The target is thioredoxin from Salibacterium salarium.

Target sequence: MNEIDSDGFKNQSQGSTAVVFFYTPLCGTCKLAQQMMEHVEKIYDGFLFYKANINQVPDVAKKEKIESVPCLKLYKNGQVMETIYAFHSIPSLLKKLHPSLKQFIKTNK

Starting minibinder: QKTIELDAKTSLDEADAELDKVGEAVVVKRGNKLFFASEEVNIAIEATFKENSSFVVRLGNYQFDVDVKNGKITVTLTKLPHQ

Structure prediction before any mutation:
Amino acid sequence: MNEIDSDGFKNQSQGSTAVVFFYTPLCGTCKLAQQMMEHVEKIYDGFLFYKANINQVPDVAKKEKIESVPCLKLYKNGQVMETIYAFHSIPSLLKKLHPSLKQFIKTNK
Amino acid sequence: QKTIELDAKTSLDEADAELDKVGEAVVVKRGNKLFFASEEVNIAIEATFKENSSFVVRLGNYQFDVDVKNGKITVTLTKLPHQ
Repeated sequence: MNEIDSDGFKNQSQGSTAVVFFYTPLCGTCKLAQQMMEHVEKIYDGFLFYKANINQVPDVAKKEKIESVPCLKLYKNGQVMETIYAFHSIPSLLKKLHPSLKQFIKTNK
Repeated sequence: QKTIELDAKTSLDEADAELDKVGEAVVVKRGNKLFFASEEVNIAIEATFKENSSFVVRLGNYQFDVDVKNGKITVTLTKLPHQ
């Protein structure tokens, strides 16, 4: 997952589809969640996943109303389609994300 | 024990199957690749499949027996006894 700043977030969240993982460096639960998300990213090869350190983008964290980390947001056509705070398992993440990400894979051809 | 059938001959670059939460395991097909995940581990396994082949994947308490024959992928999901 590529790190983004405030300008990167603004550009990517307004695009077709983007997945953004919000974290902080000293968050133990974020480390496990990021490991899961790195595997999820491999399944959707050719689709852009981003990570944002909320300590480096406090304006984004406030605007997007990030209440805790880890947090995952799925953006489609500038709208938030999913907000996920519970990273229980890769199967549970796929169940929430796959309906939106499945269609995007075809468009990257 | 649950059996899932995926069509290997479809030219889809998308995941064709998501397992029901029977045992909290999932198989995703993308092109000529299969991805396996289960609730008890924080990793997914990637495997490339070919016609007339078979292989086994174990993740946590789940075993995936994969058989590719006649343009179809058959995945038999077995929940193993807790060790």

All structures and outcomes here are computed, not measured, and each effect comes from comparing the predicted interfaces of two designs.

What does Glu39Tyr, in a binder loop, do to the starting design, our first reference? Computed binding goes down. Glutamate rests against the target's Ser89 and so does tyrosine, while binder Leu12 picks up a contact with target Lys106. The contacts do not explain the drop, though a flexible, charged side chain may suit this polar spot better than a rigid ring.

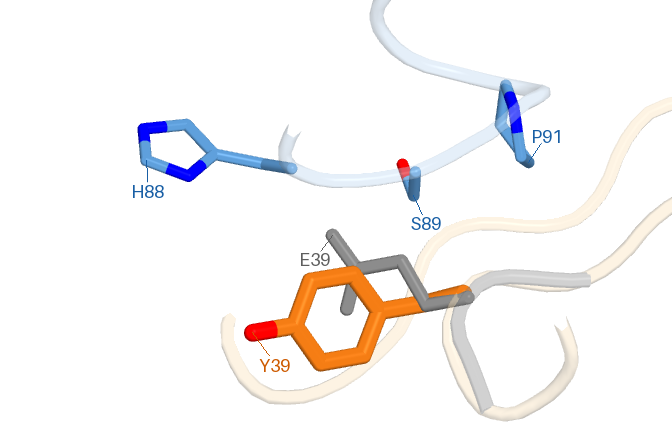
Glu39Tyr near target His88, Ser89 and Pro91, with the old side chain gray, the new one orange and target residues blue. The close-ups each come from a single predicted structure, whose polar contacts are dashed; only those that persist from model to model count as bonds in the text.

How does Val28Leu, on the binder's third strand, compare? Computed binding holds steady. Valine packs against target Ile43, and the longer leucine keeps that hydrophobic contact while also reaching His98. There seems to be room for the extra carbon but no reward for it, so valine stays.

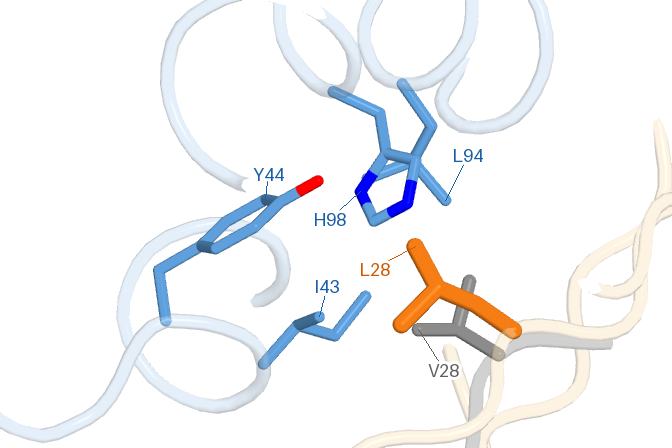
Val28Leu with target Ile43, Tyr44, Leu94 and His98.

What happens when Ala15Gln, Ala25Met and Phe35Leu come together? Computed binding falls sharply, and the mutant cannot be placed reliably on the target. In the reference, loop residue Ala15 grazes target His98 and Lys102, Ala25 on the third strand grazes Pro91, and Phe35 on the fourth lies against Lys42 and Ile43. Larger side chains may crowd the alanine sites, or leucine may cover less than the ring did; these effects cannot be separated.

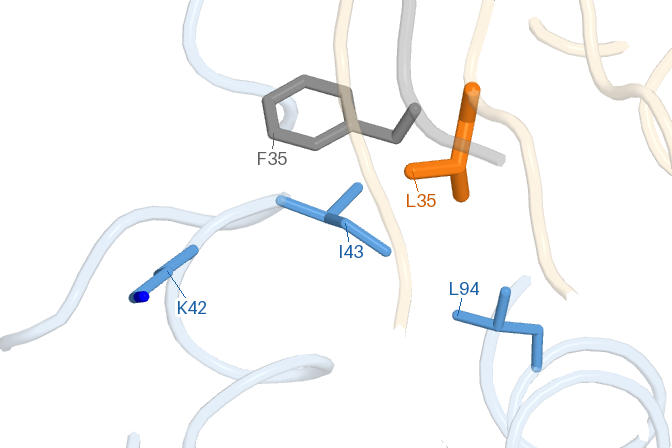
Phe35Leu with target Lys42, Ile43 and Leu94.

And if the binder takes Ala15Gly, Arg30Phe and Glu39Leu? Computed binding drops steeply, with no dependable model of the complex. Arg30, on the third strand, had donated a hydrogen bond to the backbone of target Ile43 and leaned on Asp45 and Ile105. Phenylalanine cannot make that bond, which is one plausible cause. But glycine also loosens a loop, and leucine removes the polar group beside target Ser89.

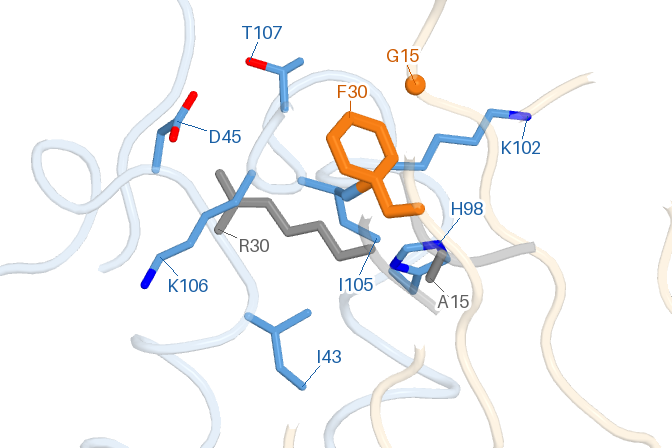
Arg30Phe and Ala15Gly among target residues including Ile43, Asp45, His98 and Lys102.

What about Arg30His, Asn42Phe and Ala44Tyr? Computed binding is far lower, and the binder's position becomes uncertain. Histidine has less reach than arginine toward the target backbone. The other substitutions put rings into a binder loop where Asn42 meets target Met36 and Ala44 sits against His39, hydrogen bonding to it through the backbone. So close an approach may leave little room for bulk.

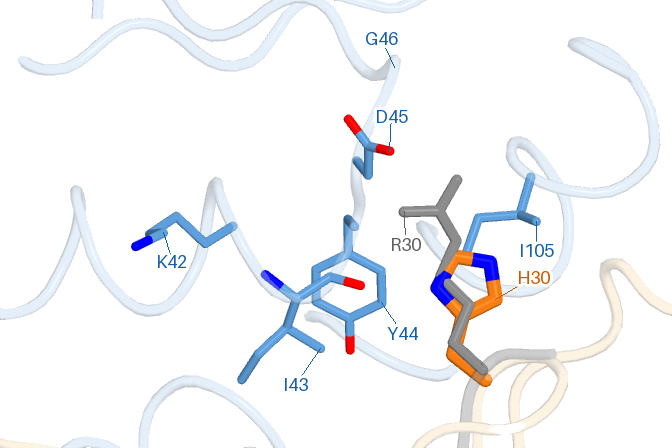
Arg30His with target Lys42, Ile43, Tyr44, Asp45 and Ile105.

How does a mutant with Leu12Ala, Asp13Met and Phe35Ile fare? Computed binding decreases. Neither loop residue had a steady target contact; now Ala12 brushes Ile105 and Met13 packs against His98. Binder Arg30 adds contact with target Lys106 and a hydrogen bond to the backbone of Lys42. Ile35, however, keeps only target Ile43 and loses Lys42. The smaller side chain could be the cost, though it is not tested alone.

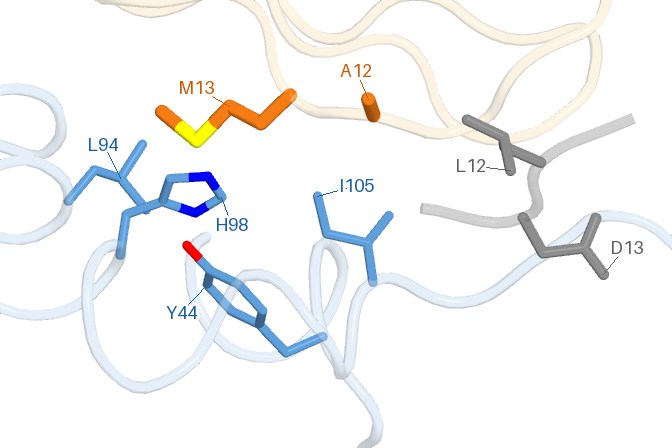
Asp13Met and Leu12Ala near target Tyr44, Leu94, His98 and Ile105, with the old binder overlaid on the new pose.

Where do Asp13Glu, Arg30Phe and Ala37Phe lead? To a large fall in computed binding, without a trustworthy binding arrangement. The first merely lengthens an acidic side chain with no steady target contact. The second again removes Arg30's hydrogen bond, and the third puts a ring on the fourth strand where a methyl group fits against target Ile90 and Pro91. Either of these two could be responsible.

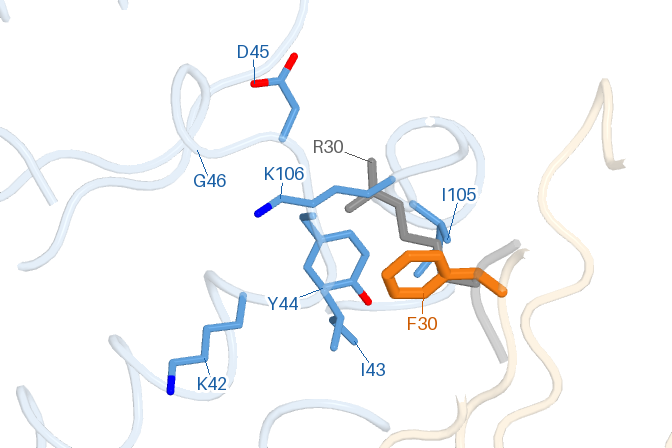
Arg30Phe with target Lys42, Ile43, Asp45, Ile105 and Lys106.

What does Arg30Lys do by itself? It leaves computed binding about where it was. Lysine preserves the hydrogen bond to the target's Ile43 backbone and forms a salt bridge with Asp45, while giving up Ile105. A long, positively charged hydrogen bond donor appears to be what suits this site, and either residue supplies one. The reference keeps arginine.

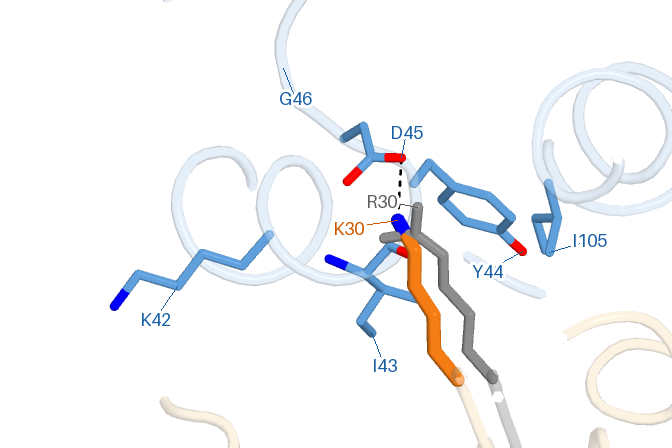
Arg30Lys with target Ile43, Tyr44, Asp45 and Ile105.

What follows from Ile43Glu in the binder's loop? Computed binding goes up, and this mutant becomes the reference. Both side chains pack against target His39, but the binder shifts on the target. Its Leu19 gains a backbone hydrogen bond to His98, its Glu39 hydrogen bonds to Ser89, and its Lys21 comes near the like-charged Lys95. The benefit may come from this repositioning, since glutamate itself makes no new contact.

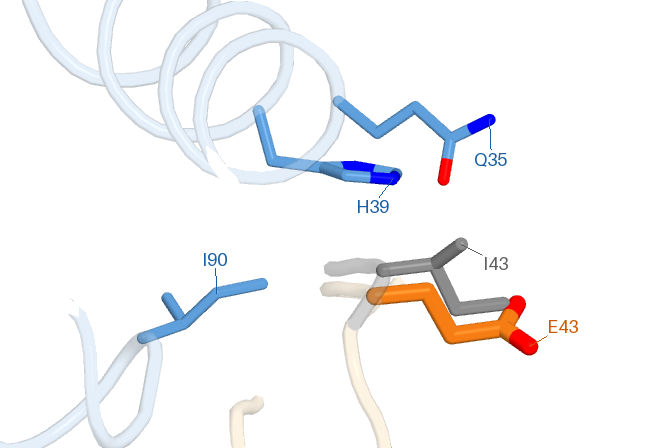
Binder Ile43Glu with target Gln35, His39 and Ile90.

Suppose the new reference receives Lys21Val, Glu43Ile and Asn52Gly? Computed binding hardly moves, and none is kept. Valine on the second strand removes the positive charge beside target Lys95, but also the packing against it. Isoleucine still meets His39, position 52 on the sixth strand stays off the interface, and binder Glu39 loses touch with target Pro91. Relief from repulsion may offset the losses.

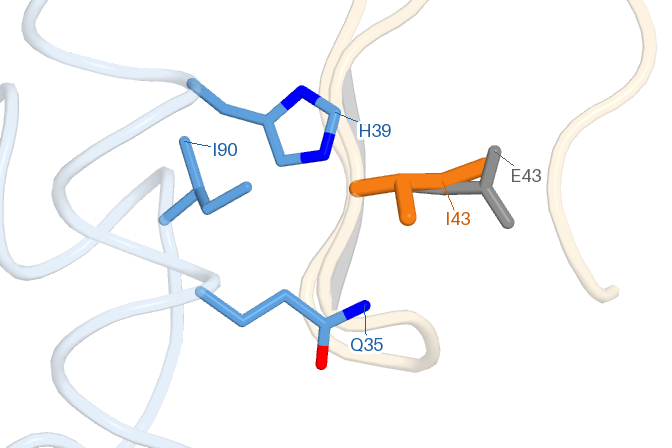
Binder Glu43Ile with target Gln35, His39 and Ile90.

What is the effect of Ser38Ala, on the fourth strand? Computed binding goes down a long way. Serine and alanine both only skim target Pro91, yet the binder moves. Its Val26 gains contact with Leu94, while its Leu19 loses its packing on Leu94 and His98 and its backbone hydrogen bond to His98. That detachment probably matters, but the local contacts do not show why removing a hydroxyl causes it.

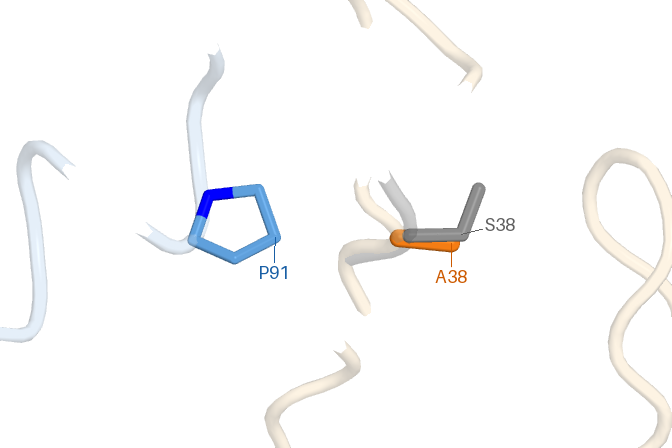
Ser38Ala beside target Pro91.

What if Ser38Ala is accompanied by Asp13Ser and Lys21Ile? Computed binding rises, and all three enter the reference. Ser13 has no steady target contact and Ala38 still skims Pro91. Ile21 packs against target Lys95 without bringing a positive charge, which plausibly suits the hydrocarbon stem of that lysine. Binder Leu19 loses its hydrogen bond but keeps its packing. The effect of Ser38Ala thus depends on its company, though neither companion can be credited alone.

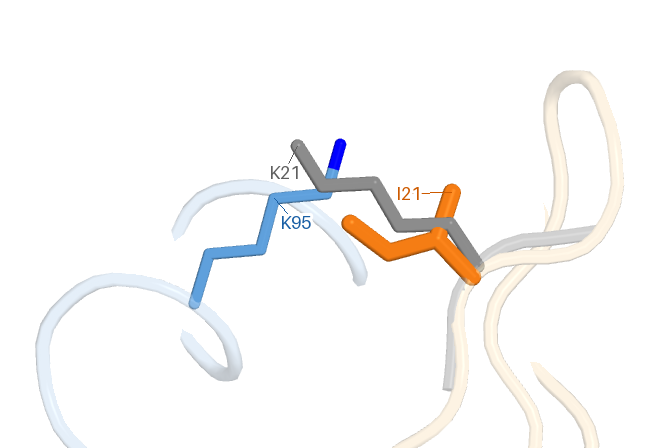
Lys21Ile beside target Lys95.

How do Leu12Gln, Glu18Asn and Asn42Met turn out? Computed binding plunges, and no clear placement emerges. In the reference, Leu12 has no steady target contact, Glu18 on the second strand just reaches His98, and Asn42 rests on Leu32 and Met36. Methionine looks a natural partner for those hydrophobic residues but may be too long. The other substitutions could also disturb the binder's own fold.

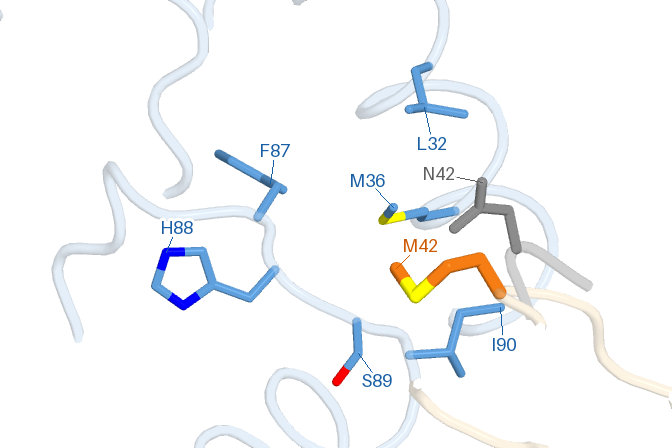
Asn42Met near target Leu32, Met36 and Ile90, with the mutant overlaid on the reference pose.

What comes of Val22Ile, Glu40Gly and Asn42Pro? Computed binding increases, making this mutant the reference. Position 22 on the second strand and position 40 in the loop have no steady target contact before or after. Proline trades asparagine's packing for light contact with target Leu32, Met36, His39 and Ile90. Binder Arg30 exchanges its packing and hydrogen bond to Asp45's backbone for a salt bridge with that target residue. Glycine and proline may reshape the loop favorably, but no substitution is isolated.

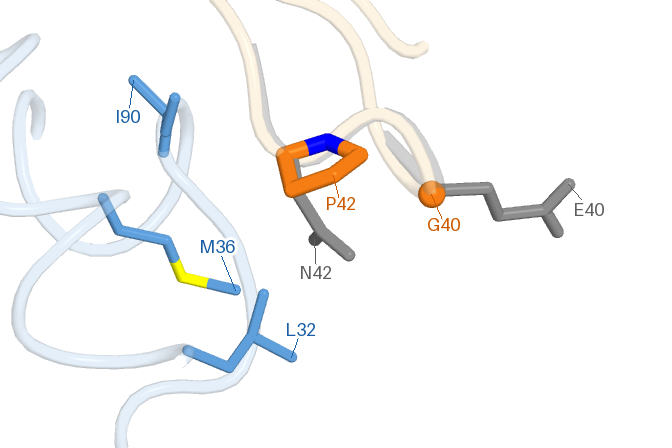
Asn42Pro and Glu40Gly near target Leu32, Met36 and Ile90.

What do Leu19Trp, Phe35Ile and Pro42Phe do together? They send computed binding far down and leave the complex poorly defined. Leu19, on the second strand, had fitted against target Leu94 and His98, and Phe35 against Ile43. Tryptophan may overfill the first site and isoleucine underfill the second, while phenylalanine replaces a compact, loop-constraining proline near Leu32 and Met36.

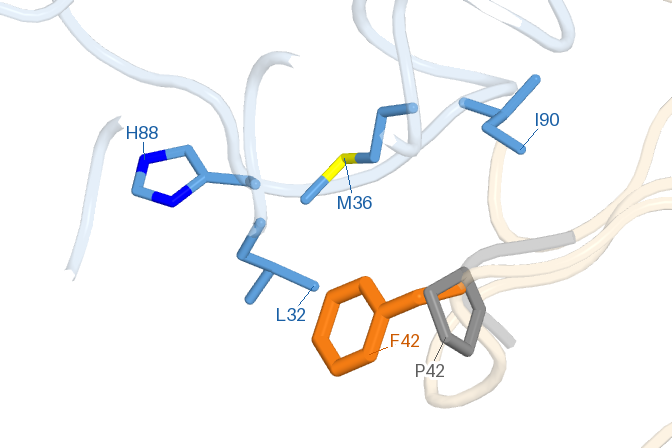
Pro42Phe with target Leu32, Met36, His88 and Ile90.

How does Leu19Phe behave alone? Computed binding declines steeply. The ring retains target His98 but loses Leu94. Two hydrogen bonds to the target backbone also disappear, from binder Ala17 to Lys102 and from Arg30 to Ile43. Leucine's branched shape seems to fit where an aromatic ring unseats other parts of the interface.

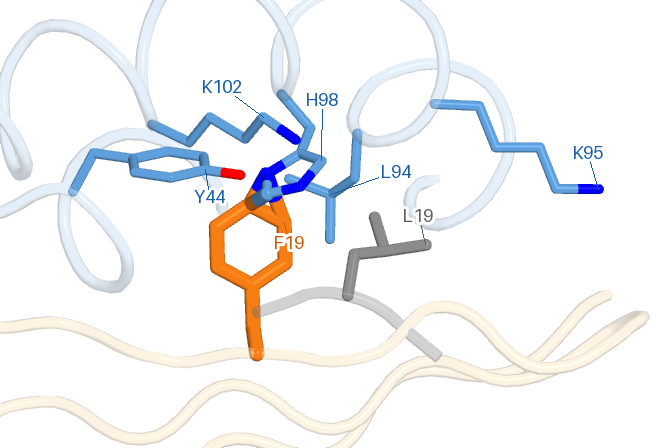
Leu19Phe with target Tyr44, Leu94, Lys95, His98 and Lys102.

What about Asp16Ser, Ile21Thr and Glu43Arg? Computed binding is essentially unchanged, so the reference stands. In its loop, Ser16 only brushes target Lys102 and Gln103, where aspartate packed on Gln103. Thr21 makes lighter contact with Lys95, and Arg43 still packs on His39. Tolerance of this charge reversal suggests that position 43 need not be acidic.

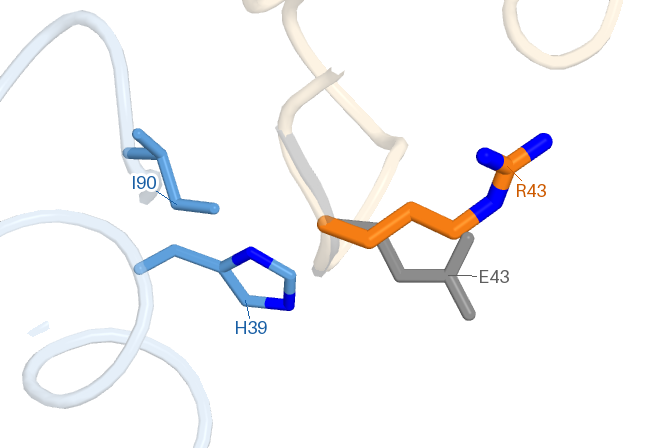
Glu43Arg with target His39 and Ile90.

The best design overall carries Asp13Ser, Lys21Ile, Val22Ile, Ser38Ala, Glu40Gly, Asn42Pro and Ile43Glu. Its computed binding is far above that of the start, and its interface is predicted with confidence.

Final sequence: QKTIELDAKTSLSEADAELDIIGEAVVVKRGNKLFFAAEGVPEAIEATFKENSSFVVRLGNYQFDVDVKNGKITVTLTKLPHQ

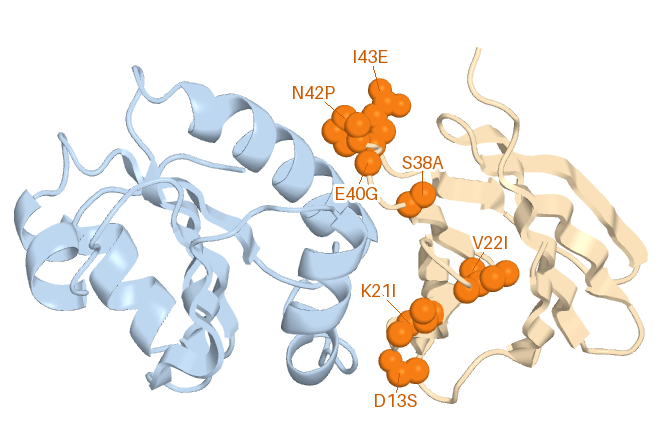
The final complex, with the target pale blue, the binder pale orange and side chains that differ from the start as orange spheres.

For this target, the predictions favor a binder whose strands lay closely fitting hydrophobic side chains on its helices. Binder Leu19 covers target Leu94 and His98, Val26 and Ala37 sit on Pro91, with Ala37 also meeting Ile90, and Val28 and Phe35 cover target Ile43. Position 28 accepts leucine too. Beside target Lys95, the best design has an uncharged side chain at position 21.

Polar contacts frame this packing. The models favor arginine or lysine at binder position 30, reaching the target's Ile43 backbone and Asp45, and glutamate over tyrosine at position 39, beside Ser89. Binder Ala17 and Ala44 make backbone hydrogen bonds to target Lys102 and His39. The loop near His39 does best with Gly40, Pro42 and Glu43, although other side chains can serve at position 43.

The predictions argue against an aromatic ring at binder position 19, and against Ser38Ala without its companions. With less certainty, since these changes come only in groups, they also disfavor rings at position 30, smaller side chains at 35, and bulk at 37, 42 or 44.